The target is a DUF488 domain-containing protein from Dictyobacter, and the starting design is a 71-residue minibinder built around two helices. At the outset, the binder has no well-defined position on the target. All the structures and outcomes described here are model predictions, and none has been measured in an experiment.

Target sequence: MSDVLATPAGTFLYPIGYAAPGSENLVLSLMYSYPQALLLDVRLRARSRWFPAWNRRALEARWGTRYIHEPRFGNVNYQYPRRPIELADPDAVVPWAASLLQQGYHLLVLCACKDYLRCHRKVVVERIYQRCLEGVHDASNRTD

Starting binder: GSAIDEIIDEILEFLHDMEPFLEMQIDLNEEYNSLVAGSASSSDTRAENAFYKALLAIVKALKEFLEELKD

Predicted complex (target, then binder):
Amino acid sequence: MSDVLATPAGTFLYPIGYAAPGSENLVLSLMYSYPQALLLDVRLRARSRWFPAWNRRALEARWGTRYIHEPRFGNVNYQYPRRPIELADPDAVVPWAASLLQQGYHLLVLCACKDYLRCHRKVVVERIYQRCLEGVHDASNRTD
Amino acid sequence: GSAIDEIIDEILEFLHDMEPFLEMQIDLNEEYNSLVAGSASSSDTRAENAFYKALLAIVKALKEFLEELKD
Repeated sequence: MSDVLATPAGTFLYPIGYAAPGSENLVLSLMYSYPQALLLDVRLRARSRWFPAWNRRALEARWGTRYIHEPRFGNVNYQYPRRPIELADPDAVVPWAASLLQQGYHLLVLCACKDYLRCHRKVVVERIYQRCLEGVHDASNRTD
Repeated sequence: GSAIDEIIDEILEFLHDMEPFLEMQIDLNEEYNSLVAGSASSSDTRAENAFYKALLAIVKALKEFLEELKD
């Protein structure tokens, strides 16, 4: 089953966790196949001591303006196994991310975790997707 | 935050970074073992994976302990 979500604008949200085997080749394939794709890093801190190719500086050097680190999507509790997922300030950035999708940009939503179902990136993807759906609903319900 | 809490947070960040690395090593070894099932090589990688799984369990337990130590 695919975790990829297709938006009403025909763009997609593709969740990626770099701890999964094959993630580097997947990102390469998607970024080259879709010139309008952006790598959206939703980690609170865009660094890893164990995965230096996924540090912000490395990703910026490789992808330039096609890489965006947005810590307001980050999980403020990422270090604390007993605490729930809590996004830092998603309301500030969910509309912006949804607008990118509506403008024709695909979003590769990146964090570290292998397991999508337990990762905050699932919460991020779902919120952005719901915002895309609300945009369609609001436009269709507009009255004069 | 105290200085001790800041030190605990740095250790927690190190352990948090370590978890996905260990999980990836386990997954790569399990994939390799499925390809070479029944060979002498598979017993060596199974022993290596037992070590990584034990270490992963220790890392998870240590994270919970350190979280408990913060006030």

Each mutant carries replacements in the binder and is compared with the parent, the best design up to that point.

The first mutant makes two replacements in the first helix, L to P at position 12 and F to H at position 21. With the parent's placement uncertain, neither old residue has contacts we can assign. The predicted interaction with the target suffers. The mutant is no easier to place. Proline tends to break a helix and histidine is more polar than phenylalanine, so either could be responsible.

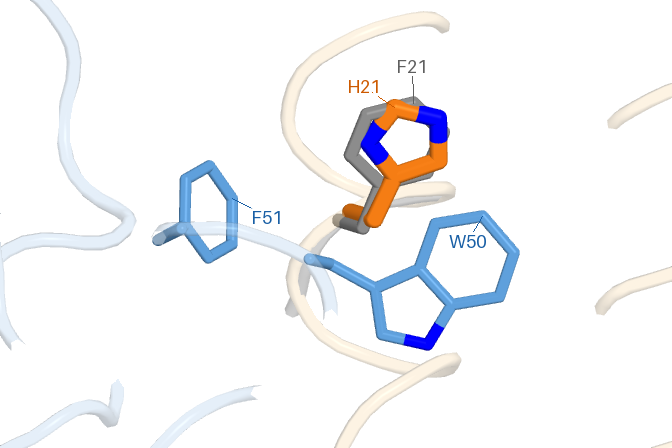
F to H at position 21 near the target's W50 and F51, with the old side chain in gray, the new one in orange and target residues in blue. These views use one predicted model apiece and draw its polar contacts as dashes; the text follows the consensus of the predictions, so the two can differ.

Next come E to H at position 13 and F to D at position 21, again with no known partners for the old residues. Predicted affinity is lower than the parent's. No reliable arrangement emerges. Putting a charge in place of an aromatic ring is the more drastic change, but its effect cannot be separated from that of H13.

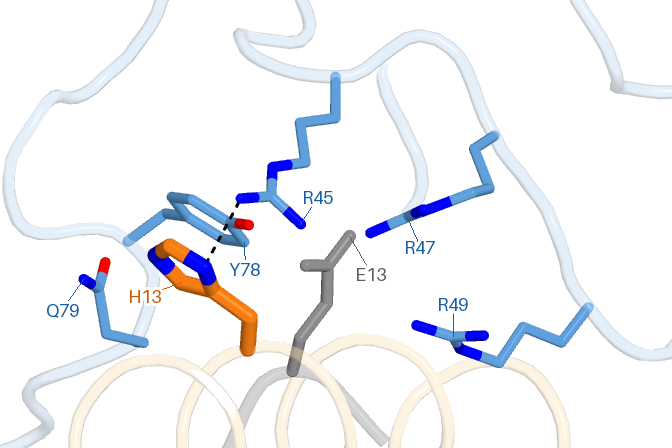
E to H at position 13, with the target's R45, R47, R49, Y78 and Q79.

Another mutant combines M to K at position 18 with K to M at position 63, one in each helix and neither at an established contact. Modeling suggests that the binder loses affinity. Its position remains unsettled, so there are no contacts to explain the loss.

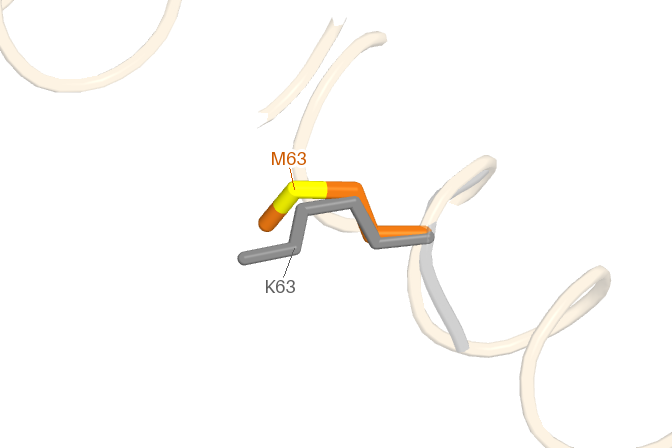
K to M at position 63, with the old binder laid onto the new pose and no target residue near enough to draw.

Now F to K at position 21 is made alone, in the same loosely placed parent. Once it is introduced, the modeled interaction weakens. The binder still finds no definite place, but this time the loss belongs to one replacement. Together with the histidine and aspartate mutants, it suggests that position 21 prefers a hydrophobic side chain.

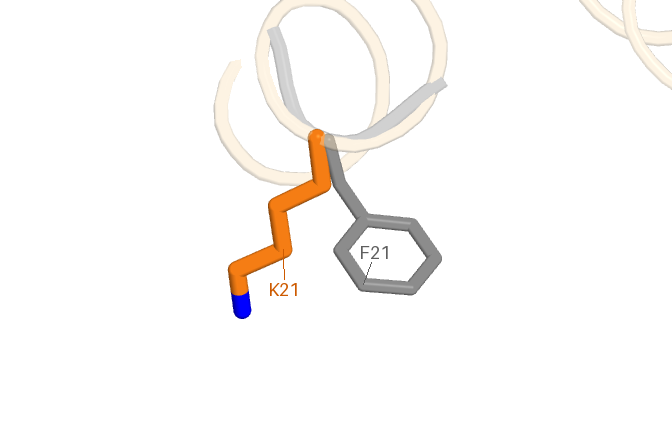
F to K at position 21, with the old binder laid onto the new pose and no target residue within drawing range.

E to D at position 10 shortens an acidic side chain that has no assigned partner. The computed interaction is essentially unaffected. D10 makes no consistent contact with the target, and keeping the charge may be why so little changes. The parent stays.

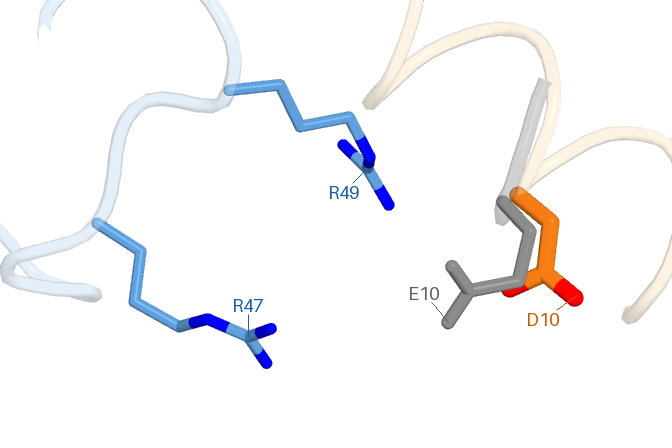
E to D at position 10, with the target's R47 and R49.

P to F at position 20 is paired with F to S at position 21, neighbors whose contacts in the parent are unknown. This mutant's predicted affinity is lower. It too lacks a dependable placement. One reading is that a ring at position 20 cannot stand in for the ring at 21, although F20 might also be harmful in itself.

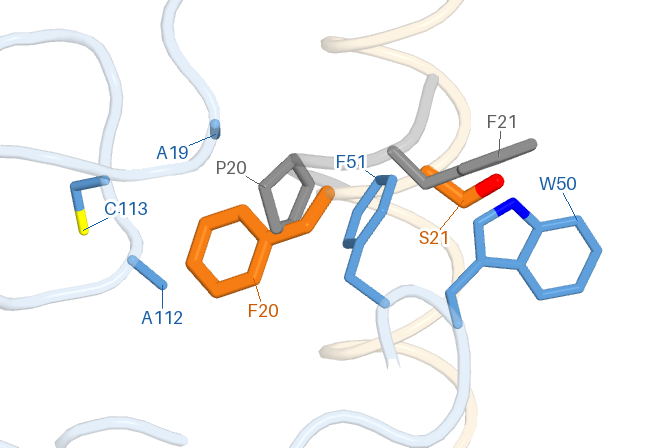
P to F at position 20 and F to S at position 21, with the target's A19, W50, F51, A112 and C113.

The next pair is M to A at position 24 and E to W at position 67, both without assigned contacts. In the model, the binder loses affinity for the target. One side chain shrinks while the other becomes much bulkier, and with the complex still ill-defined we cannot tell which matters. The starting design remains the parent.

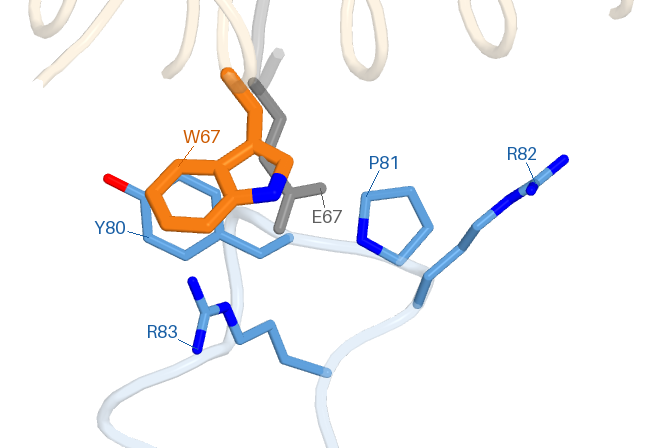
E to W at position 67, with the target's Y80, P81, R82 and R83.

E to M at position 13 and K to I at position 70 exchange two charged residues, neither with a known partner, for hydrophobic ones. With these in place, the predicted interaction strengthens, and the mutant becomes the parent.

The binder now has a defined position. M13 lies against the target's R45, Y78 and Q79, while I70, on the second helix, rests on the target's Y80. Tyrosine rings and the carbon stems of arginine and glutamine offer nonpolar surface, which methionine and isoleucine can probably cover without the cost of burying a charge. The two replacements share the credit.

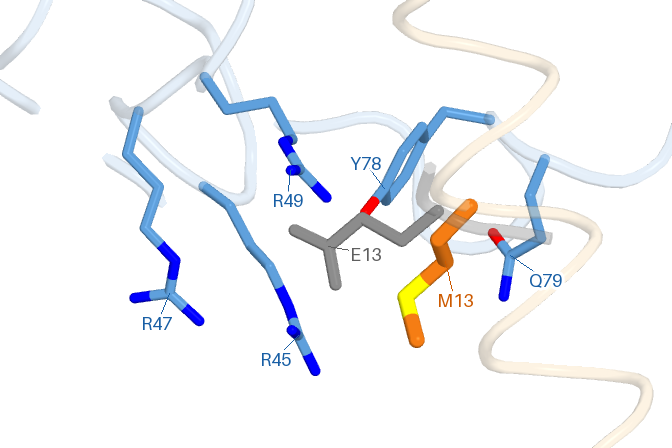
E to M at position 13, with the target's R45, R47, R49, Y78 and Q79.

From this parent come D to L at position 9 and I to M at position 70. D9 hydrogen-bonds to the target's Q79 and Y80, and I70 leans on that same tyrosine. The modeled interaction suffers, and the binder's placement becomes uncertain again. Leucine's side chain cannot make those hydrogen bonds, which is a plausible cause, though methionine may also fit Y80 less well.

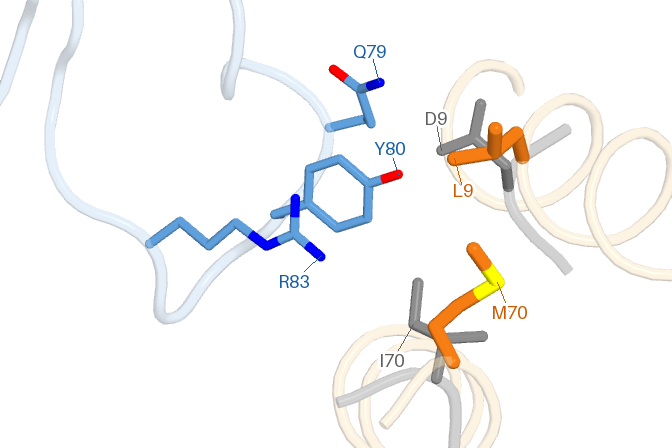
D to L at position 9 and I to M at position 70, with the target's Q79, Y80 and R83.

The next replacements are H to F at position 16 and E to T at position 67. H16 touches the target's Y78 and Q79 and hydrogen-bonds to the backbone of Y78. E67 lies along the target's Y80, P81 and R82, with a hydrogen bond to the backbone of R82. Predicted affinity is similar to the parent's, so the parent is kept.

Both backbone hydrogen bonds disappear, leaving F16 against Y78 and A112, and T67 against R82. Elsewhere, the binder's F14 backbone gains a hydrogen bond to the target's W50, and the binder's D17 bonds to the target's Y18 and S48. The binder's P20 and K63 lose touch with the target's F51 and P81, respectively. Gains and losses appear to cancel.

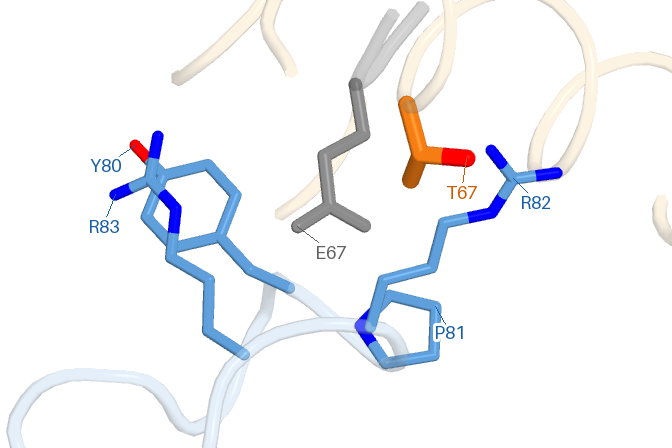
E to T at position 67, with the target's Y80, P81, R82 and R83.

L to V at position 12 comes with D to R at position 27. L12 sits against the target's Q79 and Y80, while D27 touches the target's P21 and forms a salt bridge with its K114. Modeling suggests a large loss of affinity, and the binder no longer settles in one place. Arginine would face K114 with a like charge, and valine is shorter and less suited to a helix than leucine. Either or both could explain the drop.

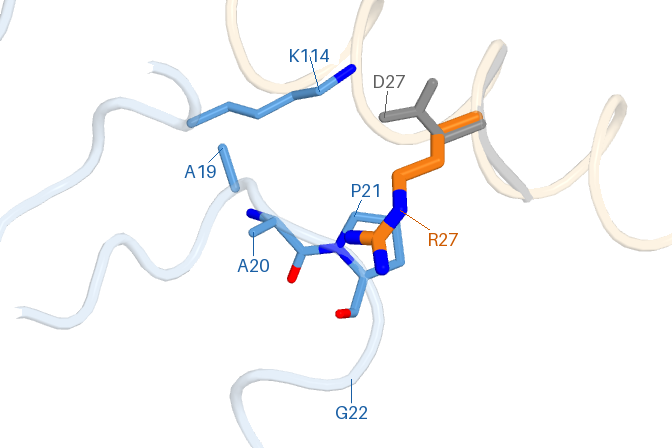
D to R at position 27, laid onto the parent's pose, with the target's A19, A20, P21, G22 and K114.

D to S at position 17 and E to Q at position 67 each remove a negative charge. D17 only grazes the target's R47, S48, W50 and Y78, while E67 has its contacts along Y80 to R82. Once these are introduced, the computed interaction weakens sharply, and the defined placement is lost.

The contacts alone do not explain so large an effect. The site is rich in arginine, so losing both acids may reduce overall attraction. Since the T67 mutant held up without that charge, suspicion leans toward position 17 or the combination.

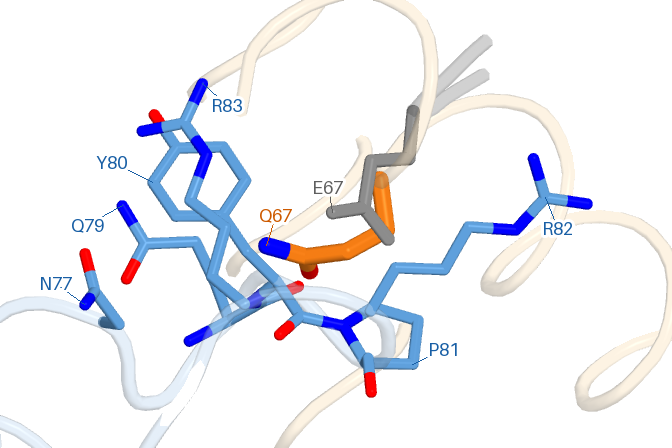
E to Q at position 67, laid onto the parent's pose, with the target's N77, Q79, Y80, P81, R82 and R83.

On the second helix, K to M at position 63 joins E to V at position 64. K63 rests on the target's P81, and E64 forms a salt bridge with the target's R82. The predicted interaction benefits, and both replacements are carried forward.

M63 and V64 both meet P81. The binder's E67 moves off that proline and gains a salt bridge with the target's R83, and the binder's D27 adds packing against K114. Nonpolar side chains likely suit the proline ring, and removing a lysine may help near the arginines. M63 also appeared in the weaker mutant with K18, so its value may depend on its company and on the parent.

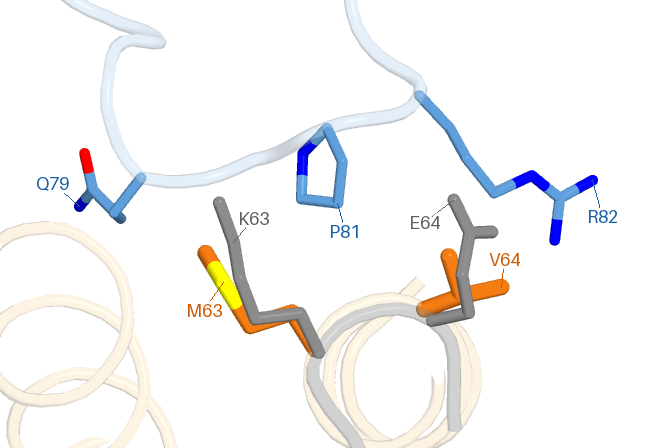
K to M at position 63 and E to V at position 64, with the target's Q79, P81 and R82.

Back on the first helix are P to Q at position 20 and M to Y at position 24. P20 touches the target's F51, and M24 covers the target's A19, A20, P21 and F51. Predicted affinity is higher, making this the new parent.

Y24 keeps the methionine's partners, Q20 only brushes the target's A19, F51 and A112 to K114, and the binder's E23 now reaches K114. A broad ring may cover this nonpolar patch more fully, and removing a proline may steady the helix. Neither idea is tested separately.

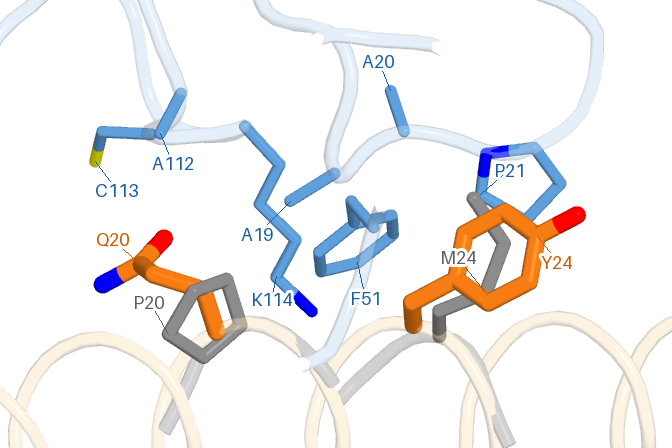
M to Y at position 24 and P to Q at position 20, with the target's A19, A20, P21, F51, A112, C113 and K114.

E to L at position 31 replaces a glutamate that lies against the target's P21. In the model, the binder gains affinity, and the replacement is kept. Yet L31 has no lasting contact with the target, so new packing does not account for the gain. Removing a charge beside a nonpolar patch, or favoring the helix, might.

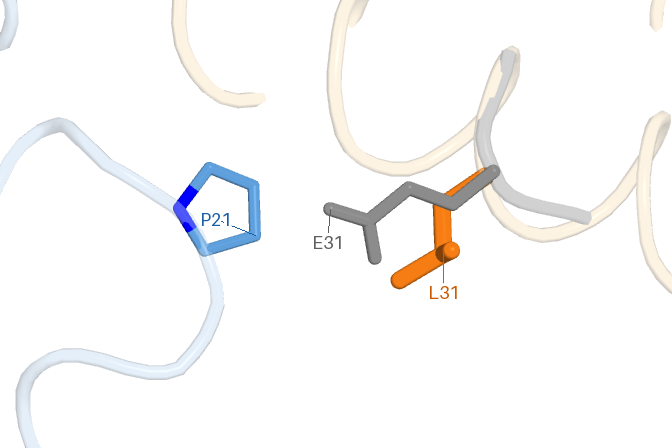
E to L at position 31, with the target's P21.

F to N at position 21 is combined with D to E at position 71. In this parent, F21 nestles against the target's W50 and F51, and the terminal D71 forms a salt bridge with the target's R83. With both replacements, the predicted interaction weakens greatly, and the binder cannot be placed reliably. E71 retains the charge, so the broken aromatic cluster is the likelier cause, in keeping with every earlier mutant at position 21.

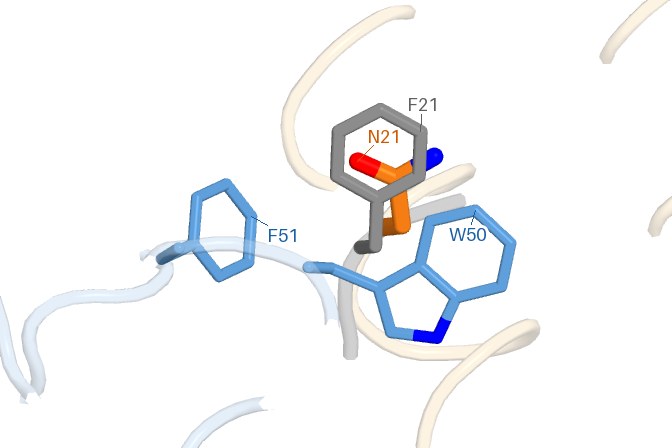
F to N at position 21, with the target's W50 and F51.

E to T at position 67 is also made alongside E to D at position 68. E67 touches the target's Y80 and R82, hydrogen-bonds to the R82 backbone and pairs with R83, whereas E68 only skims R82. The modeled interaction is about the same, and the parent stands. T67 keeps just the Y80 contact, while D68 forms a salt bridge with R82 that may offset the losses.

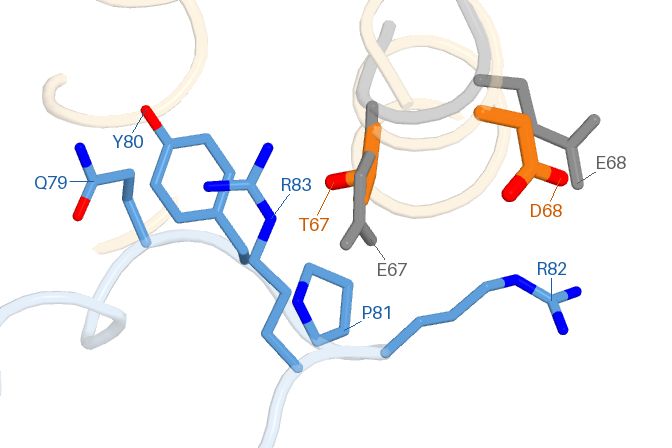
E to T at position 67 and E to D at position 68, with the target's Q79, Y80, P81, R82 and R83.

The best design overall is therefore the mutant that introduced L31, which also carries M13, Q20, Y24, M63, V64 and I70. It has a confidently modeled interface and is predicted to bind far better than the start.

Final binder: GSAIDEIIDEILMFLHDMEQFLEYQIDLNELYNSLVAGSASSSDTRAENAFYKALLAIVKALMVFLEELID

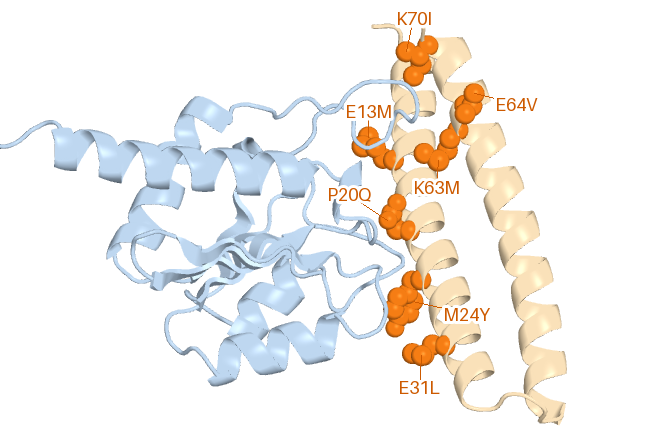
The final complex, with the target in pale blue, the binder in pale orange and side chains that differ from the start as orange spheres.

The predictions favor a binder that lays hydrophobic side chains across this target's loops, mostly from the first helix. The best-supported is the binder's F21, against the target's W50 and F51, with the binder's F14 and M18 also meeting W50. The binder's Y24 and L28 cover the patch around the target's P21. Its L12, M13 and H16 line the target's Y78 to Y80, and its M63 sits on P81. V64 and I70 arrived in favorable pairs but, like L31, hold no steady contact in the final model.

Around this packing, the models favor acidic binder residues facing the target's polar and basic groups: D9 at Q79 and Y80, E10 at R45, D27 at K114, and E67 and D71 at R83. Positions 10 and 67 have some latitude, since mutants with aspartate at the former or threonine at the latter break even. The clearest thing to avoid is a polar or charged residue at position 21. On the evidence of paired replacements only, the predictions also discourage proline or valine at 12, a positive charge at 18 or 27, and loss of the acids at 9 and 17.